Mutations in a minibinder against aspartate 1-decarboxylase

A phenylalanine in the C-terminal loop of bacterial aspartate 1-decarboxylase marks the site examined here, its aromatic ring set among charged and polar neighbours. The binder is a helical protein of 82 residues. All structures are predictions, and every statement about binding is computed from them rather than measured.

Target sequence: MFIEVVKSKIHRVTVTEANLNYIGSITIDEDLLDAANLIANEKVSIVNNNNGERFETYIIKGERGSGVVCLNGAAARKAQPGDIIIVMSYAMMDFEEAKTFKPSVVFPDTATNKLI

Starting binder sequence: GVDLDALSPRERMAYYLREIQRLYKSGADVSLAEYDAIVEKLAAAAAESPKLRNTGENIAEYLRMQPDKFFKNIDKLVERFQ

Predicted starting complex, target first:
Amino acid sequence: MFIEVVKSKIHRVTVTEANLNYIGSITIDEDLLDAANLIANEKVSIVNNNNGERFETYIIKGERGSGVVCLNGAAARKAQPGDIIIVMSYAMMDFEEAKTFKPSVVFPDTATNKLI
Amino acid sequence: GVDLDALSPRERMAYYLREIQRLYKSGADVSLAEYDAIVEKLAAAAAESPKLRNTGENIAEYLRMQPDKFFKNIDKLVERFQ
């Protein structure tokens, strides 16, 4: 039996920029992506702790070490700079495999979005 | 001693991180519950500052969820908050 489980989670980061004039996506510092086992074009679910919005978008790689977390296009209407968000991705896997699967979770320094 | 009430929230966070570091490096048989008690004080200090509240919560959850990784990186954590 296949189930959907959390594969990756960036737990609380600060939105650094919101740009309405670009293609809908989220740009994330590549250091965060690597640590959370996330890749470009991967679909992510986002929860905004400040306003309660929940939405989905796709990853664009951000400059490594920059701390960038930028919402682009329509996603930018659901957050503003300074908001705290959680970024998650999911995988489908067999139920028995899922029992021992460990998701890739990171807890950044929210003041800089750098790895701790 | 250290007068914690005279320290800023960031300085108190740094103090508690150094206490965790000191206990870990001492080799003493300290339980995760004892470390958790210290990191709760760290999170409470951070919560006094809107800029630090979420960072403090992330540090506490990091210790609870990934203690081996937390302790492997304790020197970097202490340095970051000095």

The binder's third helix lies against that residue, target Phe107, and reaches target His11 and Arg12 on a nearby strand. Its fourth helix meets the end of the target chain around Ile116. Each step mutates the parent, meaning the best design so far, and is compared with it.

Step 1 mutates binder Tyr62 to Arg, and computed binding goes down sharply. In the parent, this third-helix tyrosine rests against target Phe107 and Ile116, whereas the variant cannot be placed reliably on the target. A flexible, charged side chain is probably a poor substitute for a ring between hydrophobic partners.

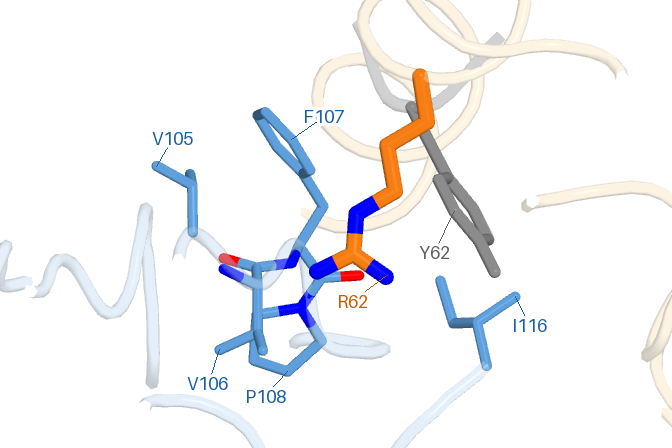
Binder Tyr62 to Arg is overlaid on the parent pose, with the old side chain gray, the new one orange and target residues, including Phe107 and Ile116, blue. Only one of the repeated predictions is pictured each time, with dashes for its possible hydrogen bonds; a bond that most other predictions lack is treated as absent in the text.

Step 2, Asn58 to Tyr in the third helix, gives a far poorer predicted binder. The asparagine hydrogen bonds to the backbone of target His11, Arg12 and Pro108 and to the Arg12 side chain, and also touches Phe107. No dependable complex emerges with tyrosine, which is likely too large to reproduce this close polar fit.

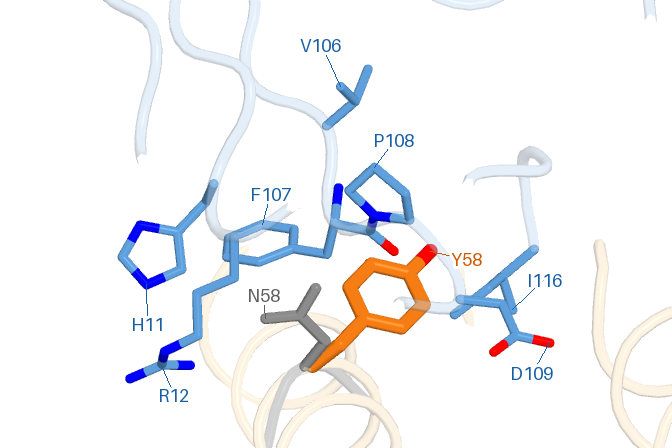
Binder Asn58 to Tyr is overlaid on the parent pose near target His11, Arg12, Phe107 and Pro108.

Step 3 combines Thr55 to Val, Glu57 to Ser and Arg80 to Met, and is expected to hurt binding greatly. In the parent, Thr55 hydrogen bonds to target Asp109 and Thr110, while Glu57 and Arg80 form salt bridges with target Arg12 and Asp109, respectively. The mutations remove the groups responsible and leave the binding mode uncertain, but their separate effects are unknown.

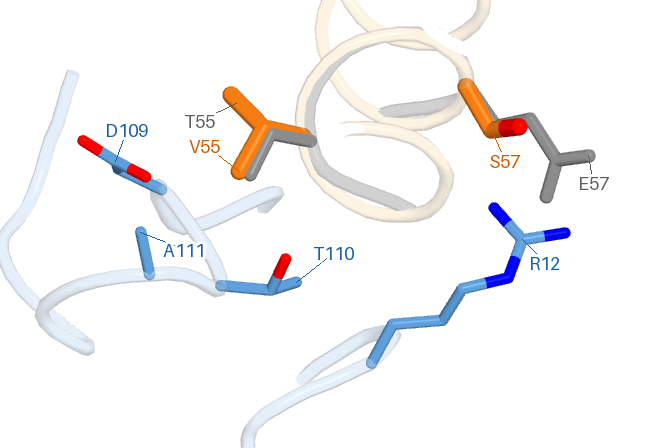
Binder Thr55 to Val and Glu57 to Ser are overlaid on the parent pose beside target Arg12, Asp109 and Thr110.

Step 4 changes Leu77 to Ala in the fourth helix, and computed binding goes up. Leucine sits against target Ile116, which alanine only grazes. Elsewhere, binder Asn58 gains a hydrogen bond to target Thr110 and binder Phe81 meets target Asp109, while binder Thr55 loses some of its bonding to Thr110. The smaller side chain may let the helices settle more comfortably. This variant becomes the parent.

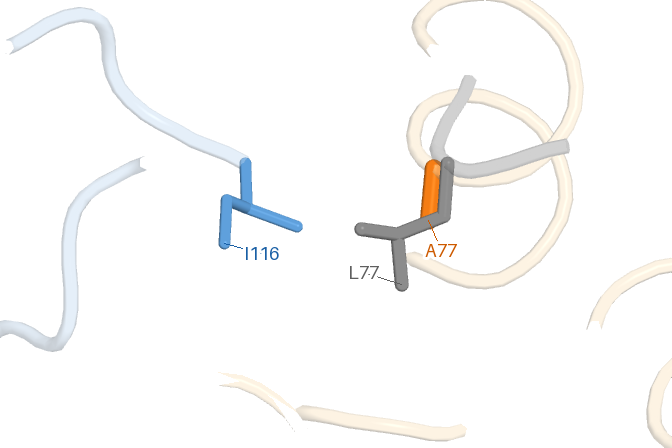
Binder Leu77 to Ala is shown beside target Ile116.

In step 5, Met65 to Gln makes a much poorer predicted binder. The methionine, in the third helix, lies against target Phe107, and the variant has no trustworthy bound arrangement. Glutamine is similar in length but polar, which suggests that the ring needs a hydrophobic neighbour here.

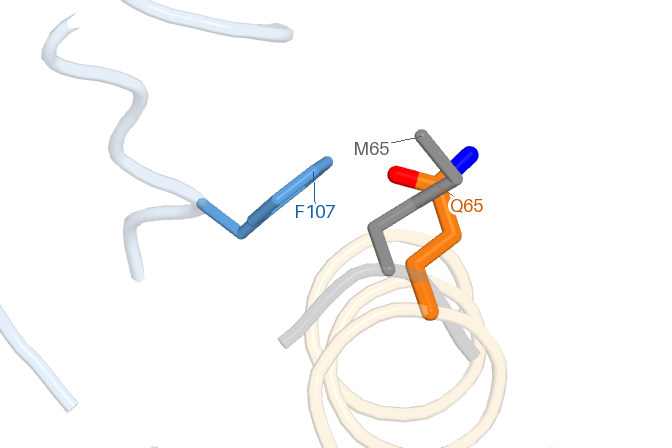
Binder Met65 to Gln is overlaid on the parent pose next to target Phe107.

Step 6 introduces Lys25 to Arg, Asn54 to Asp and Tyr62 to Arg, and computed binding falls steeply. Binder Lys25 has no lasting target contact, while Asn54 nestles against target Arg12, Ile84 and Thr110. The variant's contacts cannot be assigned. Arg62 was damaging alone and could account for the result, so little can be inferred about the other mutations.

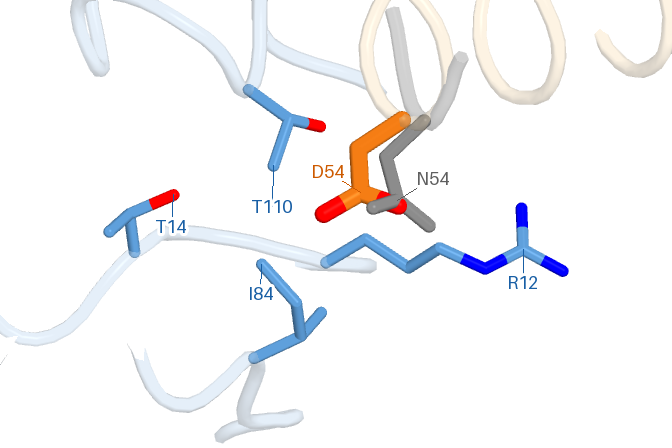
Binder Asn54 to Asp is overlaid on the parent pose among target Arg12, Thr14, Ile84 and Thr110.

Step 7 brings together Asp5 to Ala, Val30 to Pro and Glu34 to Val, yielding a better predicted binder. The first two lie in binder loops and the third in the second helix, and none holds a target contact before or after. Elsewhere, binder Arg10 gains a salt bridge with target Asp109, binder Thr55 recovers its bonds to target Thr110, and the contacts gained in step 4 disappear. An indirect effect on the binder's shape is plausible, though no single mutation can be credited. All three pass into the new parent.

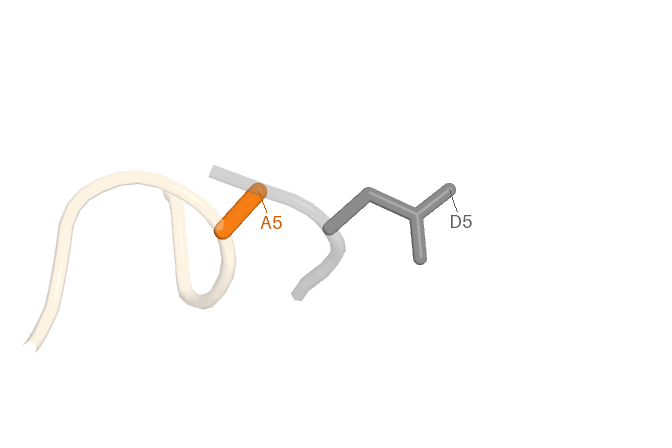
Binder Asp5 to Ala is shown with no target residue near enough to draw.

Step 8, with Arg10 to Ala, Asp36 to Glu and Thr55 to Asp, is expected to hurt binding severely. Binder Arg10 and Thr55 both engage target Asp109, whereas Asp36 has no regular partner on the target. The variant finds no convincing placement, perhaps because it removes a positive charge near Asp109 and adds a negative one.

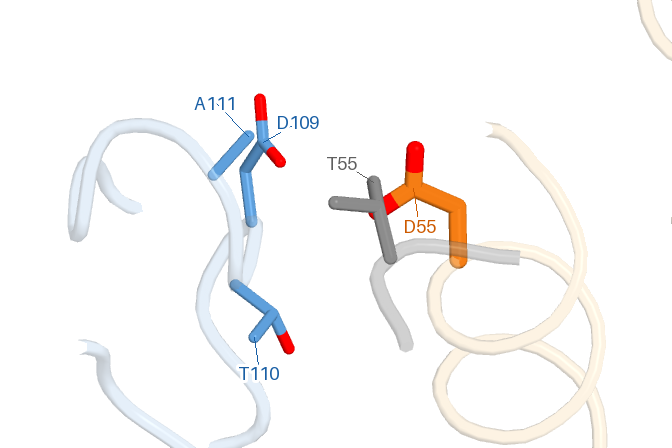
Binder Thr55 to Asp is shown with target Asp109, Thr110 and Ala111.

Step 9 makes Tyr62 to Leu, Gln66 to Met and Phe81 to His, and the result is a far poorer predicted binder. In the parent, Tyr62 and Gln66 flank target Phe107, Gln66 hydrogen bonds to the backbone of target Val105, and Phe81 only brushes target Asp109. The new complex is unreliable. Loss of the tyrosine ring or the glutamine amide could be responsible, but neither is isolated.

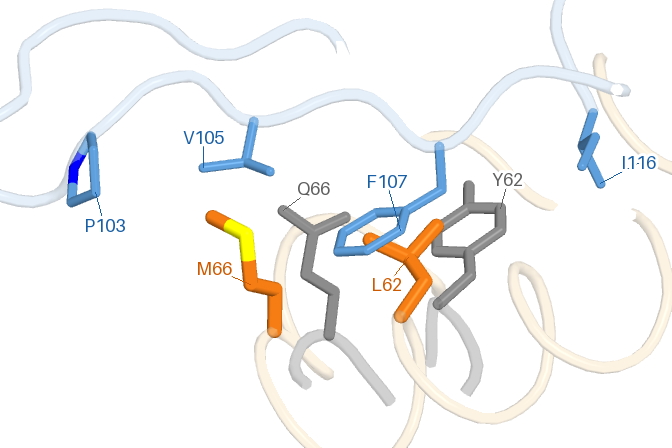
Binder Gln66 to Met and Tyr62 to Leu appear with target Pro103, Val105, Phe107 and Ile116.

In step 10, Arg10 to Lys, Leu63 to Phe and Ala77 to Leu send computed binding far down. Lysine does not keep the salt bridge to target Asp109, and binder position 63 has no consistent target contact with either side chain. Both residues at position 77 touch target Ile116, and binder Arg80 gains a hydrogen bond to the backbone of target Leu115. The lost salt bridge and the reversal of step 4 may both contribute, as may added bulk at position 63.

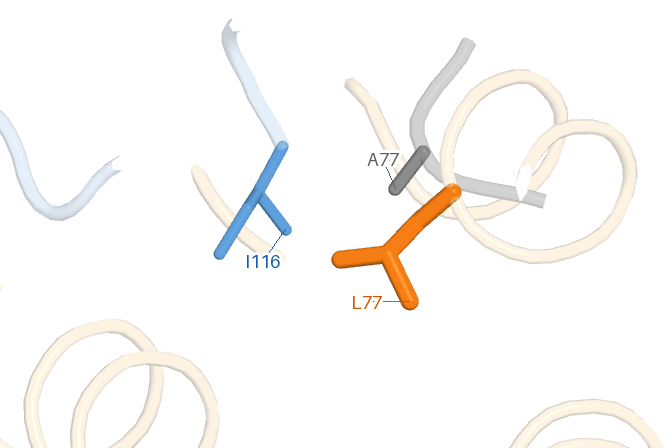
Binder Ala77 to Leu is shown beside target Ile116.

Step 11 mutates Asn58 to Asp, which is expected to hurt binding badly. The shape is nearly unchanged, yet no credible complex results. Aspartate lacks the amide's hydrogen bond donor, and its charge probably suits the backbone carbonyls around target His11, Arg12 and Pro108 poorly, despite the nearby arginine. Together with step 2, this points to a need for a compact donor.

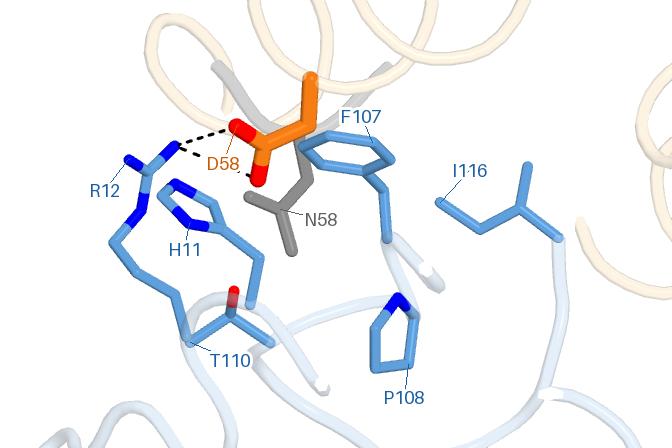
Binder Asn58 to Asp appears among target His11, Arg12, Phe107 and Pro108.

Step 12, Asn54 to Glu in the third helix, leaves computed binding about level. Glutamate lies against the same target residues, Arg12, Ile84 and Thr110, without forming a salt bridge. Some hydrogen bonding to Thr110 shifts from binder Thr55 to Asn58. The position appears to tolerate a longer, acidic side chain, but the parent is retained.

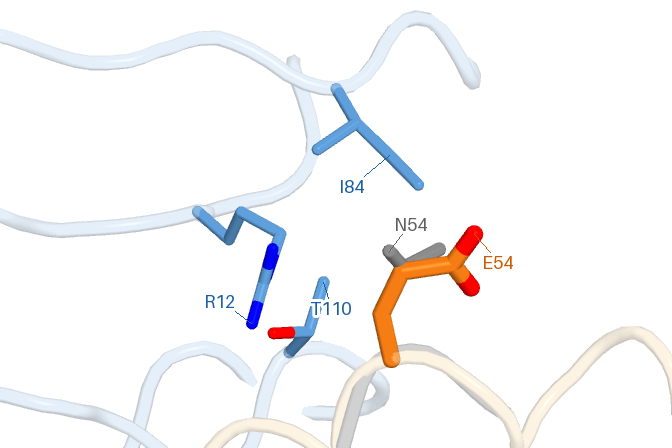
Binder Asn54 to Glu is shown with target Arg12, Ile84 and Thr110.

Step 13 combines Arg10 to Ala, Thr55 to Ile and Ile59 to Val, and computed binding drops a long way. The mutations remove the charge that pairs with target Asp109, replace the hydroxyl that bonds to the loop from Asp109 to Ala111, and shorten a side chain touching target Ile116. The variant's position is unresolved. Every Thr55 replacement tried accompanies a large predicted loss, though always alongside other mutations.

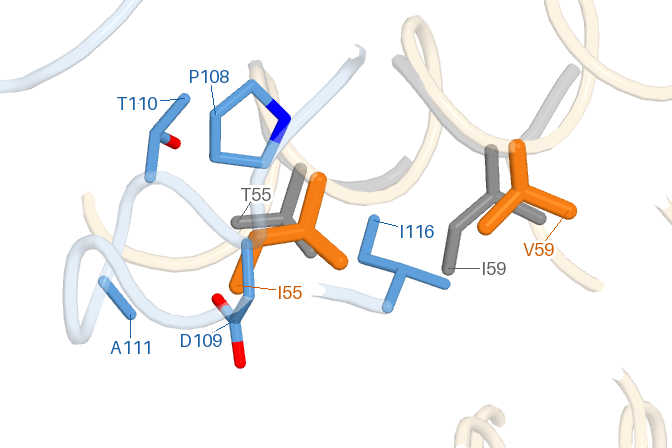
Binder Thr55 to Ile and Ile59 to Val are overlaid on the parent pose near target Asp109, Thr110 and Ile116.

In step 14, Lys51 to Glu is expected neither to help nor to hurt appreciably. Either side chain at this third-helix position merely skims target Thr110 and Ala111, which may be why reversing the charge matters so little. The mutation is not carried forward.

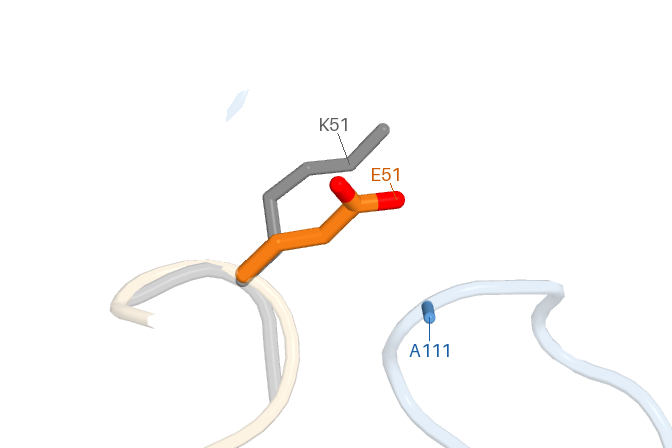
Binder Lys51 to Glu is shown near target Ala111.

Step 15 changes Ala43 to Arg and produces a better predicted binder. This second-helix position makes no persistent contact with the target in either form, so the contacts do not explain the gain. The variant becomes the parent.

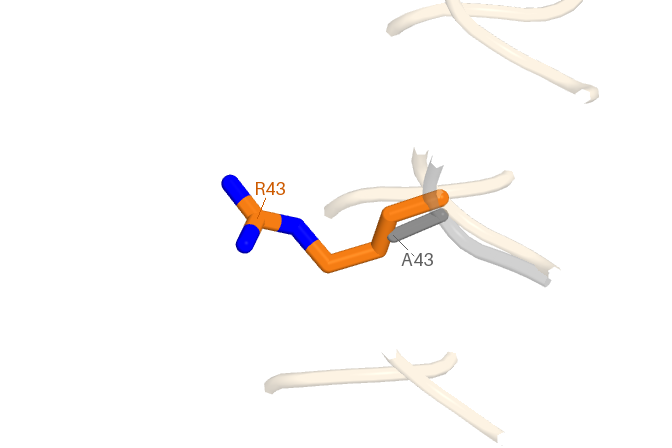
Binder Ala43 to Arg is shown with no target residue close enough to include.

Step 16 introduces Arg10 to Glu, Glu61 to Lys and Tyr62 to Arg, and computed binding goes down heavily. In the parent, Glu61 forms a salt bridge with target Arg12, hydrogen bonds to His11 and touches Phe107. The variant has no reliable docking. Its charge reversals would plausibly repel target Asp109 and Arg12, although Arg62 alone may be enough to cause the loss.

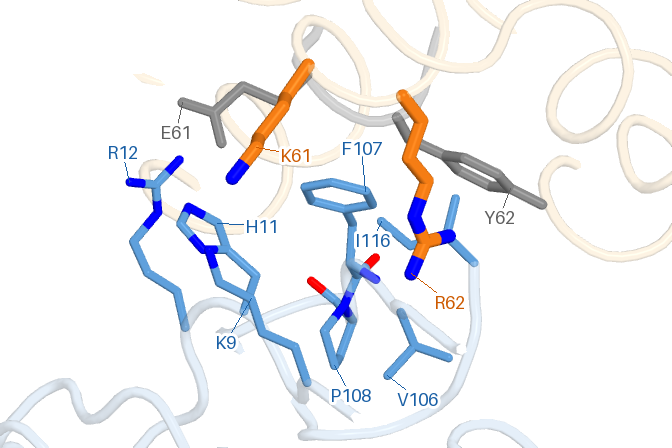
Binder Glu61 to Lys and Tyr62 to Arg are overlaid on the parent pose near target His11, Arg12, Phe107 and Ile116.

The best design overall comes from step 15 and carries Asp5 to Ala, Val30 to Pro, Glu34 to Val, Ala43 to Arg and Leu77 to Ala. It is a far better predicted binder than the starting design, and its interface is modelled with confidence.

Final binder sequence: GVDLAALSPRERMAYYLREIQRLYKSGADPSLAVYDAIVEKLRAAAAESPKLRNTGENIAEYLRMQPDKFFKNIDKAVERFQ

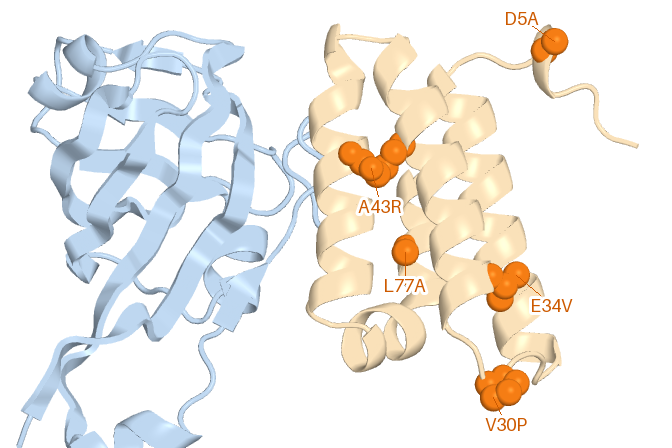
The whole final complex shows the target in pale blue and the binder in pale orange, with side chains that differ from the start as orange spheres.

The predictions favor a binder that surrounds target Phe107 with an aromatic residue at position 62 and a hydrophobic one at 65, and offers the target backbone a small, neutral amide at 58. Single mutations support keeping Tyr62, Met65 and Asn58. Contacts and combined mutations argue less directly for binder Thr55 and Arg10 at target Asp109, binder Glu61 at target His11 and Arg12, and binder Gln66 at the backbone of target Val105. Beside target Ile116, alanine is preferred to leucine at binder position 77.

Binder positions 51 and 54 each accept glutamate with little computed change, and positions outside the interface can improve predicted binding. The predictions disfavor arginine at 62, a polar replacement at 65, and bulk or negative charge at 58. More tentatively, they also disfavor losing the hydroxyl at 55 or the charges that complement target Asp109 and Arg12.